# Mutations in a minibinder against Muribaculaceae RaiA

The target was ribosome-associated translation inhibitor RaiA from Muribaculaceae.

Target sequence: MEVKIQAIHFDIADKLVSFINKKAERLARHNVNISTVDVTLKVVKPETAMNKEALVKVAVPQQDDFVATKIADTFEEAIDLCLEAIERQLEKKKDRK

Starting binder sequence: SKEEAKAREAKLQIELEEALNIAATGRKKLEAGEASEEDFKFIKGTAKRAVKLVKKLVKVSKEQRKEANDFLKAVAKRAAQ

Structure prediction before any mutation:
């Protein structure tokens, strides 16, 4: 499993990279066949609250990507919200078949 | 409640850490004289947010307070050029 992280117009802190890797590894432990976890981070309206956007895309071979975009006060919160949404999508795919 | 206030303070601390990290990237461009007008507007917005967060927090380290204030000074110096 590969983790890709992109921060738009800023250098991502090591602490946040570690947070993302830990969360992606947890996701992969509970959902076999994940090939890529792609995380894109940006700040929207830098002067305001609720300005941290995370876009998470999870690739599973031979399936359309599982995608979520969330905005929160912190990147960690936005990422957690994305992963919660993606986990629900992954569970629905397993249960339907 | 007291638990809600502690959780809010902890989230504001993370928010400040992120704002200062984002601001540090922009400060490099300012100091190098390479910040575009768009870069400057983004950097200025981030600096304003960091200062607001410092004012909202009950507990802020001396280093974080200094960093936020220094960043606002750098923005003001660039605006005067």
């Amino acid at each position: 499993m590969e983790v890709k992280i992109q921060a738009i117009h800023f250098d991502i802190a090591d602490k946040l990279v570690s947070f993302i890797n830990k969360k992606a590894e947890r996701l992969a432990r509970h959902n076999v066949n994940i090939s890529t976890v792609d995380v894109t981070l940006k700040v929207v309206k830098p002067e305001t609250a609720m300005n941290k956007e995370a876009l998470v895309k999870v690739a599973v071979p031979q399936q359309d990507d599982f995608v979520a975009t969330k905005i929160a006060d912190t990147f960690e919160e936005a990422i957690d919200l994305c992963l919660e949404a993606i986990e629900r999508q992954l569970e629905k795919k397993k249960d339907r078949k | 409640s007291k638990e809600e206030a502690k959780a809010r303070e902890a989230k504001l601390q993370i928010e400040l850490e992120e704002a200062l990290n984002i601001a540090a990237t922009g400060r490099k461009k300012l100091e190098a004289g390479e910040a575009s007008e768009e870069d400057f507007k983004f950097i200025k917005g981030t600096a304003k947010r960091a200062v607001k967060l410092v004012k909202k927090l009950v507990k802020v380290s001396k280093e974080q307070r200094k960093e936020a204030n220094d960043f606002l000074k750098a923005v003001a110096k660039r605006a005067a050029q």

All structures and effects on binding described here were predicted computationally, not measured in a laboratory.

## Step 1: G45I/R49F

G45I/R49F made predicted binding much weaker than in the starting design, which remained the running best. In binder helix 2, G45 had grazed target P46 and E47, while R49 lay against the target's E47–A49 loop. The variant had no reliable bound model. Crowding by isoleucine or loss of arginine beside an acidic residue could have been responsible, but the mutations were not separated.

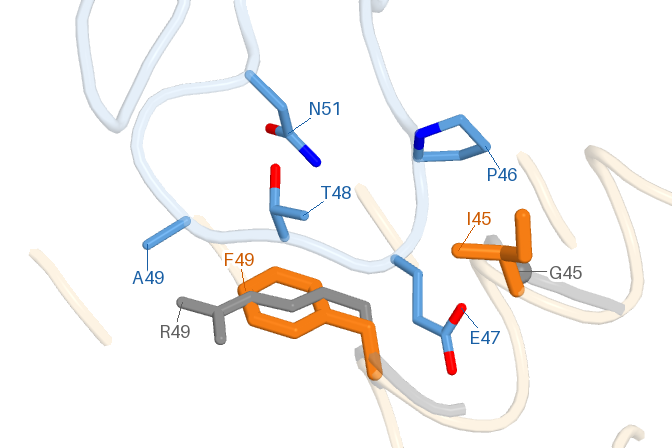
G45I/R49F overlaid on the earlier pose near target P46–A49, with old side chains gray, new ones orange and target residues blue. These views use one predicted model apiece and draw its polar contacts as dashes; a bond that most other predictions lack is treated as absent in the text.

## Step 2: E18F

Predicted binding fell sharply with E18F. Binder E18, in helix 1, had rested against target K52, T74 and F75 and hydrogen-bonded to the F75 backbone, despite the nearby negative charge of target E76. A phenyl ring cannot supply that bond, which may explain why no dependable complex emerged.

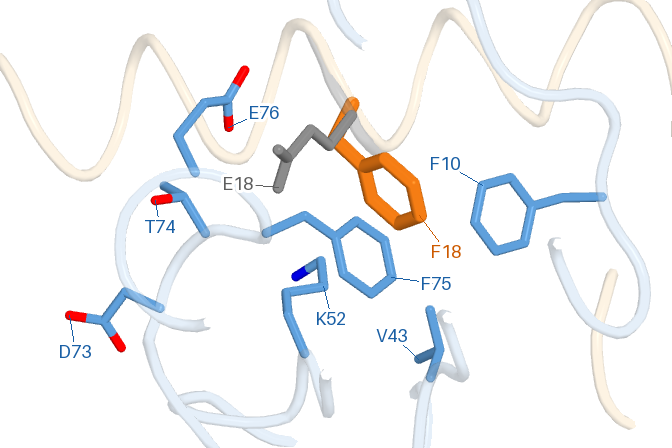
E18F near target K52, T74, F75 and E76.

## Step 3: E15L

E15L also gave far weaker predicted binding, with no trustworthy placement of the binder. Its helix 1 residue E15 had touched target D73, putting two negative charges close together. Leucine might have been expected to relieve repulsion, so the contacts did not explain the loss.

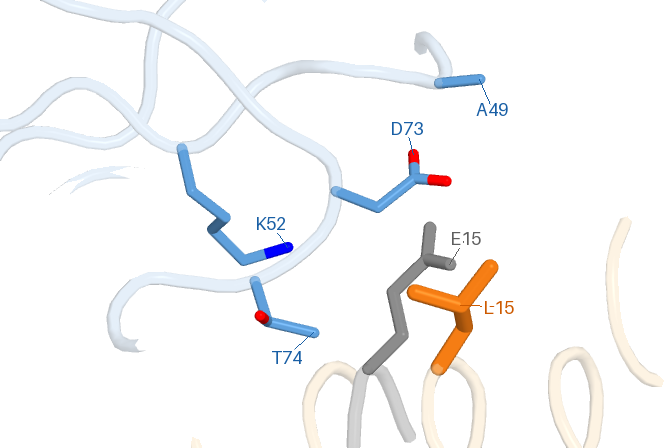
E15L near target K52, D73 and T74.

## Step 4: E18D

With E18D, predicted binding was much weaker and the complex could not be modelled reliably. Aspartate kept the charge but was one methylene shorter. Together with E18F, this suggested that the binder needed both a polar tip and enough reach to meet the target F75 backbone.

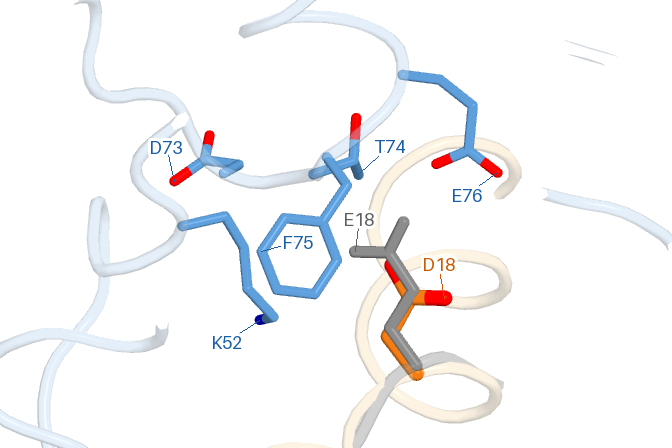
E18D near target K52, T74, F75 and E76.

## Step 5: T25S/R49F

T25S/R49F weakened predicted binding greatly and left the binding position uncertain. Binder T25, in helix 1, had contacted target F10 and hydrogen-bonded to the D11 backbone. Serine kept the hydroxyl without the methyl group, while phenylalanine again replaced the binder's arginine beside target E47. R49F was shared with step 1 but was never tested alone.

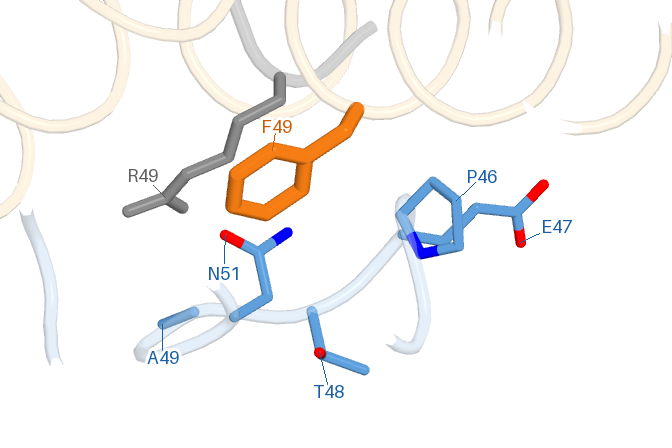
R49F, from T25S/R49F, near target P46–A49.

## Step 6: A19M

A19M made predicted binding much stronger and became the running best. Binder A19, in helix 1, had no consistent contact with the target. The longer methionine reached just far enough to brush target P46, N51 and K52, and binder T46 now packed against target P46. The flexible, nonpolar side chain may have filled spare room and helped seat helix 2.

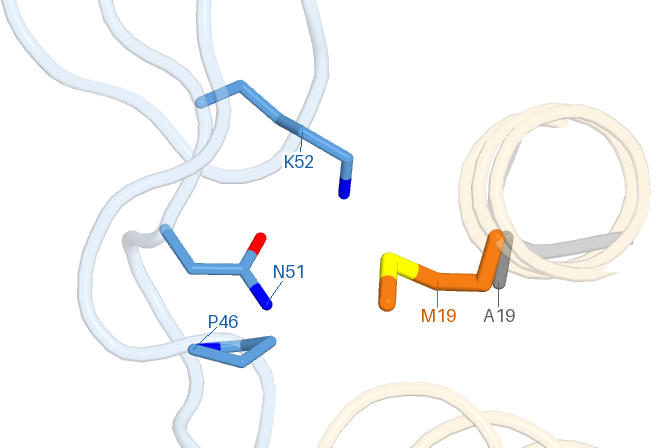
A19M near target P46, N51 and K52.

## Step 7: F42V

Against the new running best, F42V produced far weaker predicted binding and no credible complex. Binder F42, in helix 2, had covered target V43 and P46. Valine was probably too small to span this hydrophobic patch.

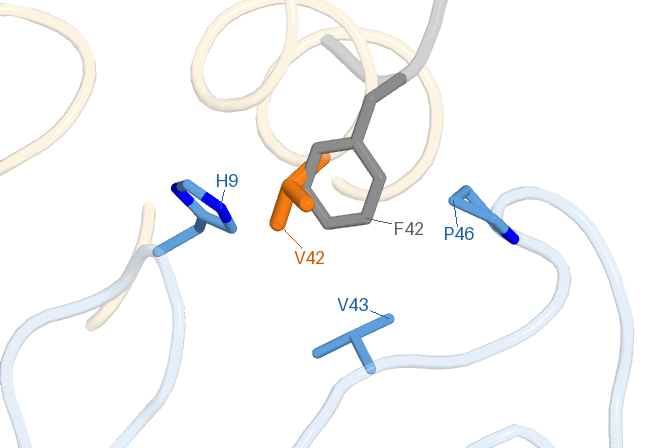
F42V near target H9, V43 and P46.

## Step 8: E15Q/R49G

Predicted binding was much weaker for E15Q/R49G. Binder Q15 still touched target D73, now without charge repulsion, but G49 only skimmed target P46 and E47, giving up the arginine's packing along E47–A49. Binder T46 lost target P46, while binder K52 gained a hydrogen bond to the target E47 backbone. Reduced loop coverage was a plausible cause, although either mutation could have contributed.

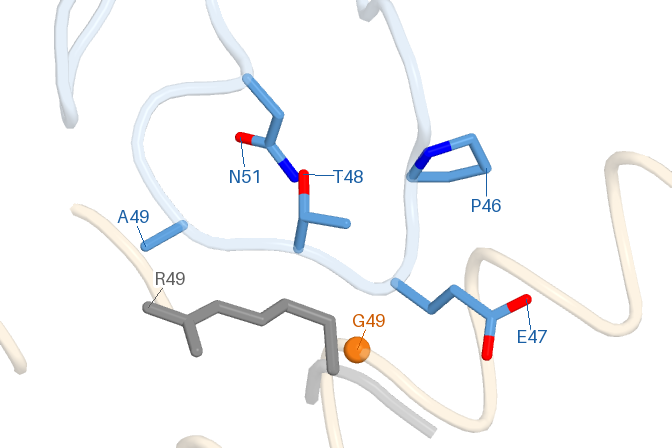
R49G, from E15Q/R49G, near target P46–A49.

## Step 9: I14R

I14R left predicted binding about the same and was not carried forward. Binder I14, in helix 1, had rested on target T74. Arginine kept that contact and formed a salt bridge with target E76, but also lay against the positively charged target K15. Attraction and repulsion may have cancelled.

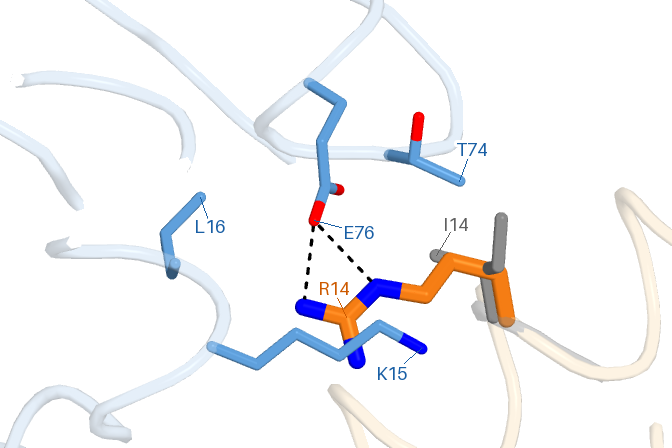
I14R near target K15, T74 and E76.

## Step 10: I22R

I22R caused a large drop in predicted binding, and no reliable arrangement was found. Binder I22, in helix 1, had nestled among target F10, V43 and F75. A long, charged side chain was probably a poor match for this hydrophobic cluster, where shedding water would be costly.

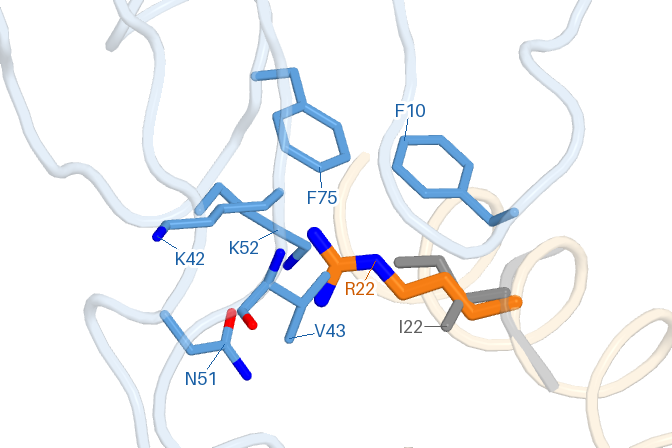
I22R overlaid on the earlier pose near target F10, V43, K52 and F75.

## Step 11: N21L

Predicted binding was essentially unchanged by N21L, so the running best was kept. Binder N21, in helix 1, had hydrogen-bonded to the target D11 backbone, whereas leucine leaned on target A13. Binder T25 gained contact with target H9 but lost its own bond to D11, and binder T46 lost target P46. The new packing apparently offset these losses.

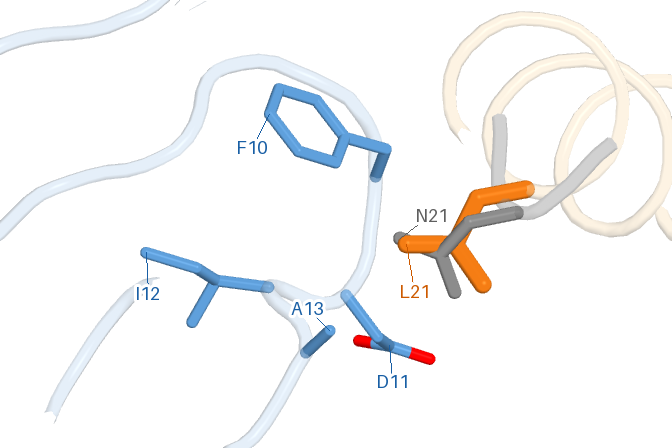
N21L near target F10–A13.

## Step 12: F42L

F42L weakened predicted binding, though less severely than F42V. Leucine still reached target V43 and P46, but binder T46 no longer packed on that proline. The trend suggested that leucine replaced only part of the aromatic ring's surface.

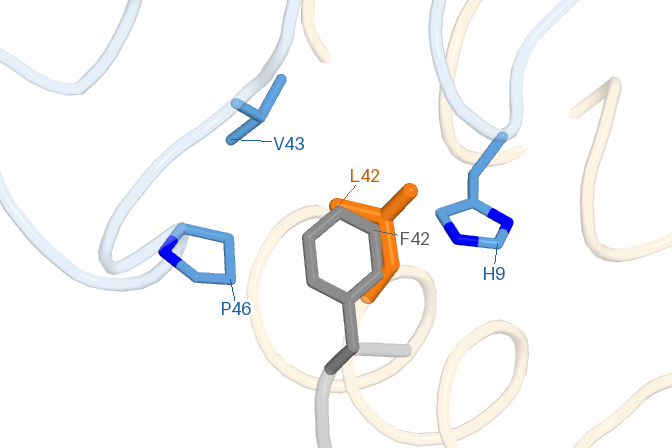
F42L near target H9, V43 and P46.

## Step 13: E15P

For E15P, predicted binding was far weaker, with no convincing bound model. Proline replaced the glutamate that touched target D73. Because it lacks a backbone amide hydrogen, it may also have distorted binder helix 1, although this would not account for the similar result with leucine.

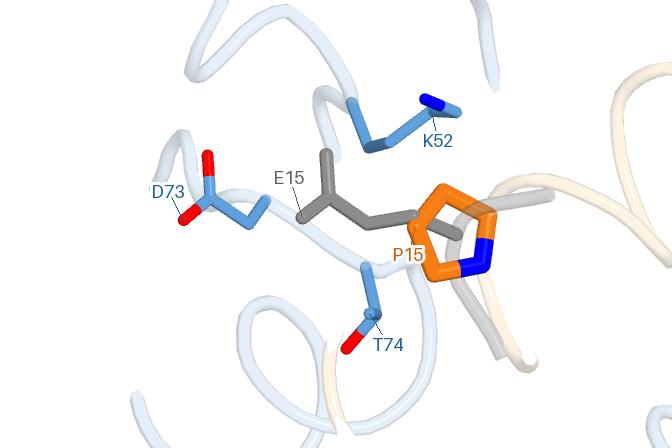
E15P near target K52, D73 and T74.

## Step 14: E18F

E18F, now tested alongside M19, again made predicted binding much weaker and the pose unreliable. In the running best, binder E18 contacted target T74 and F75 and still bonded to the F75 backbone. The methionine evidently could not compensate for replacing it.

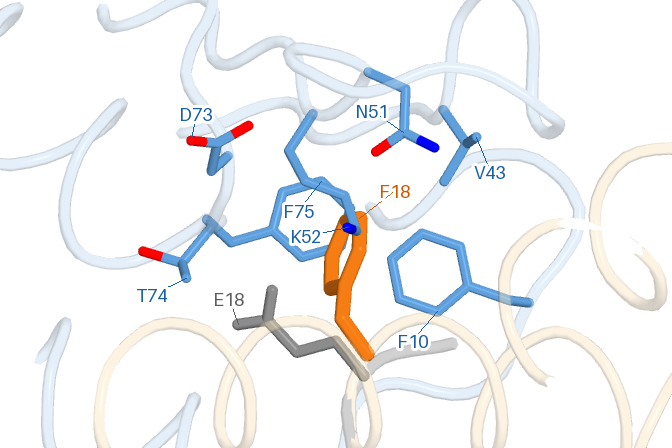
E18F overlaid on the earlier pose near target K52, T74 and F75.

## Step 15: E15Q/F42W

E15Q/F42W led to much weaker predicted binding. Binder Q15 stayed against target D73, W42 stayed on target V43 and P46, and binder E18 gained contact with target K52. These contacts did not explain the decline, and neither the lost charge nor the larger ring could be singled out.

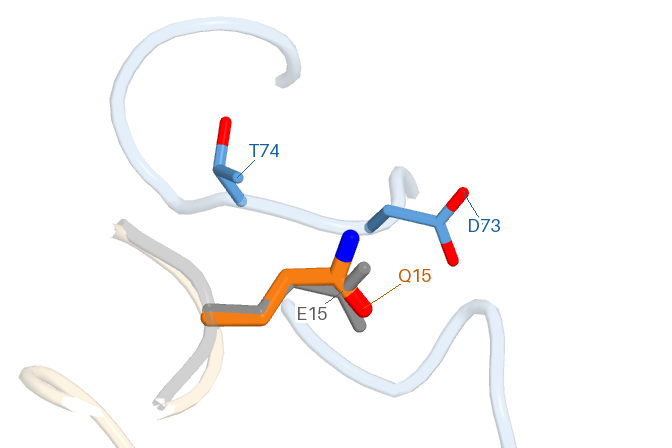
E15Q, from E15Q/F42W, near target D73 and T74.

## Step 16: T46V

Predicted binding was stronger with T46V, which joined A19M in the running best. Both threonine and valine at this position in binder helix 2 packed against target P46. Exchanging a hydroxyl for a methyl group kept nearly the same shape and probably suited the nonpolar proline ring better.

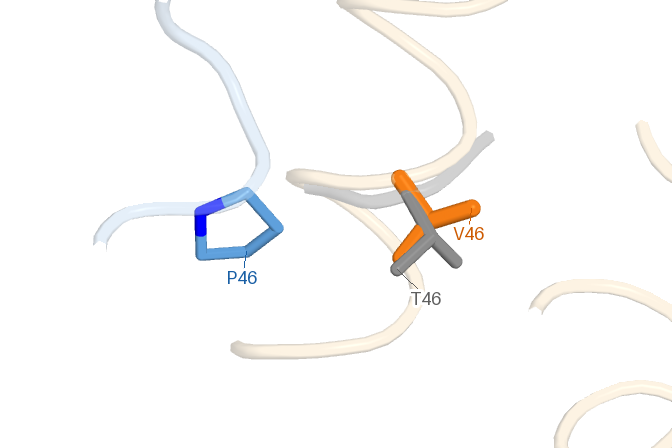
T46V beside target P46.

## Step 17: E15M

E15M left predicted binding far weaker than in the running best. Methionine kept the contact with target D73 and removed the like-charge pairing, so the contacts again offered no explanation. Every variant lacking binder E15 had fared much worse, suggesting a role not visible in that pairing.

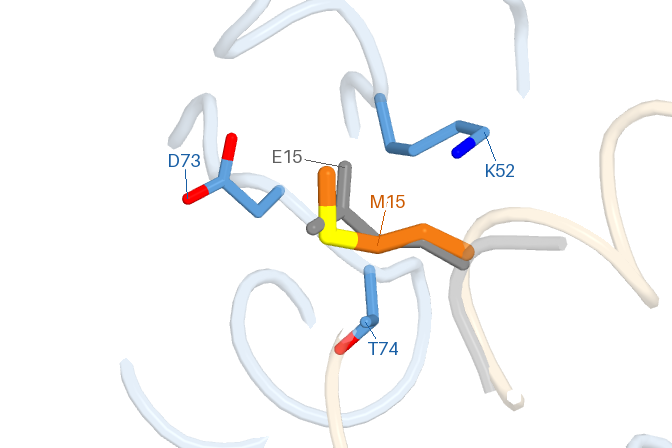
E15M near target K52, D73 and T74.

## Step 18: I22V/K52D

I22V/K52D strengthened predicted binding and became the running best. Binder V22 kept target F10 and V43 but no longer reached F75, while binder M19 settled against target P46 and binder T25 gained target H9. Binder residue 52, in helix 2, only grazed target E47 as either lysine or aspartate. The smaller valine may have let its neighbours sit closer, but the gain could not be assigned to either mutation.

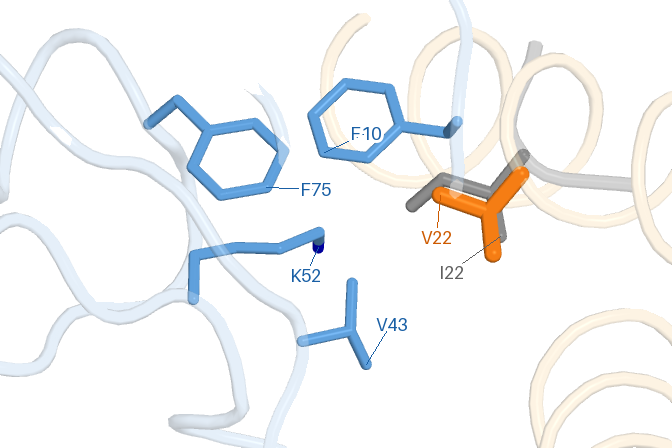
I22V, from I22V/K52D, near target F10, V43, K52 and F75.

## Overall best design

The best design carried A19M/I22V/T46V/K52D. Its predicted binding was much stronger than that of the starting design, and its interface was modelled with confidence.

Final binder sequence: SKEEAKAREAKLQIELEEMLNVAATGRKKLEAGEASEEDFKFIKGVAKRAVDLVKKLVKVSKEQRKEANDFLKAVAKRAAQ

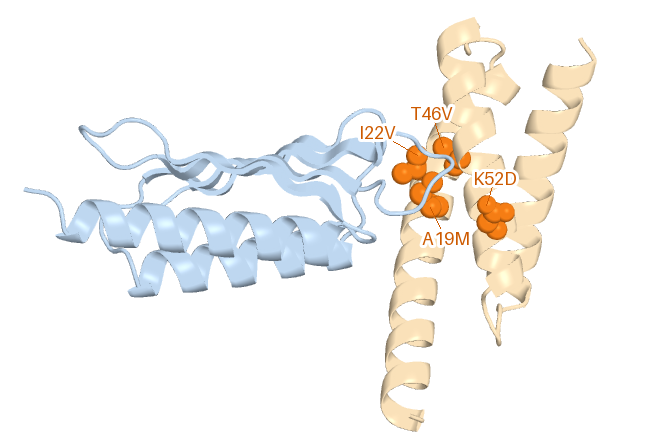
The final complex, with the target pale blue, the binder pale orange and side chains that differ from the start shown as orange spheres.

## What the predictions favored

The predictions favored nonpolar coverage of target F10, V43 and P46. On the binder, this meant a branched aliphatic residue at 22, phenylalanine at 42, methionine at 19 and valine at 46. Arginine at 22 and smaller side chains at 42 were disfavored.

Beside target D73–F75, the predictions favored glutamate at binder positions 15 and 18. Binder E18 bonded to the target F75 backbone and, in the final model, formed a salt bridge with target K52. The preference for binder E15 remained unexplained. Binder R49 along target E47–A49 also appeared worth keeping, although it was only replaced in double mutants.

Binder positions 14 and 21 tolerated the substitutions tried, without benefit. Salt bridges from binder K11 to target D73 and E77, binder E17 to target K15, and binder K28 to target D11 persisted but were untested. Overall, the predictions favored refining hydrophobic packing around target P46 while avoiding changes to the two glutamates, even where nearby like charges looked unfavorable.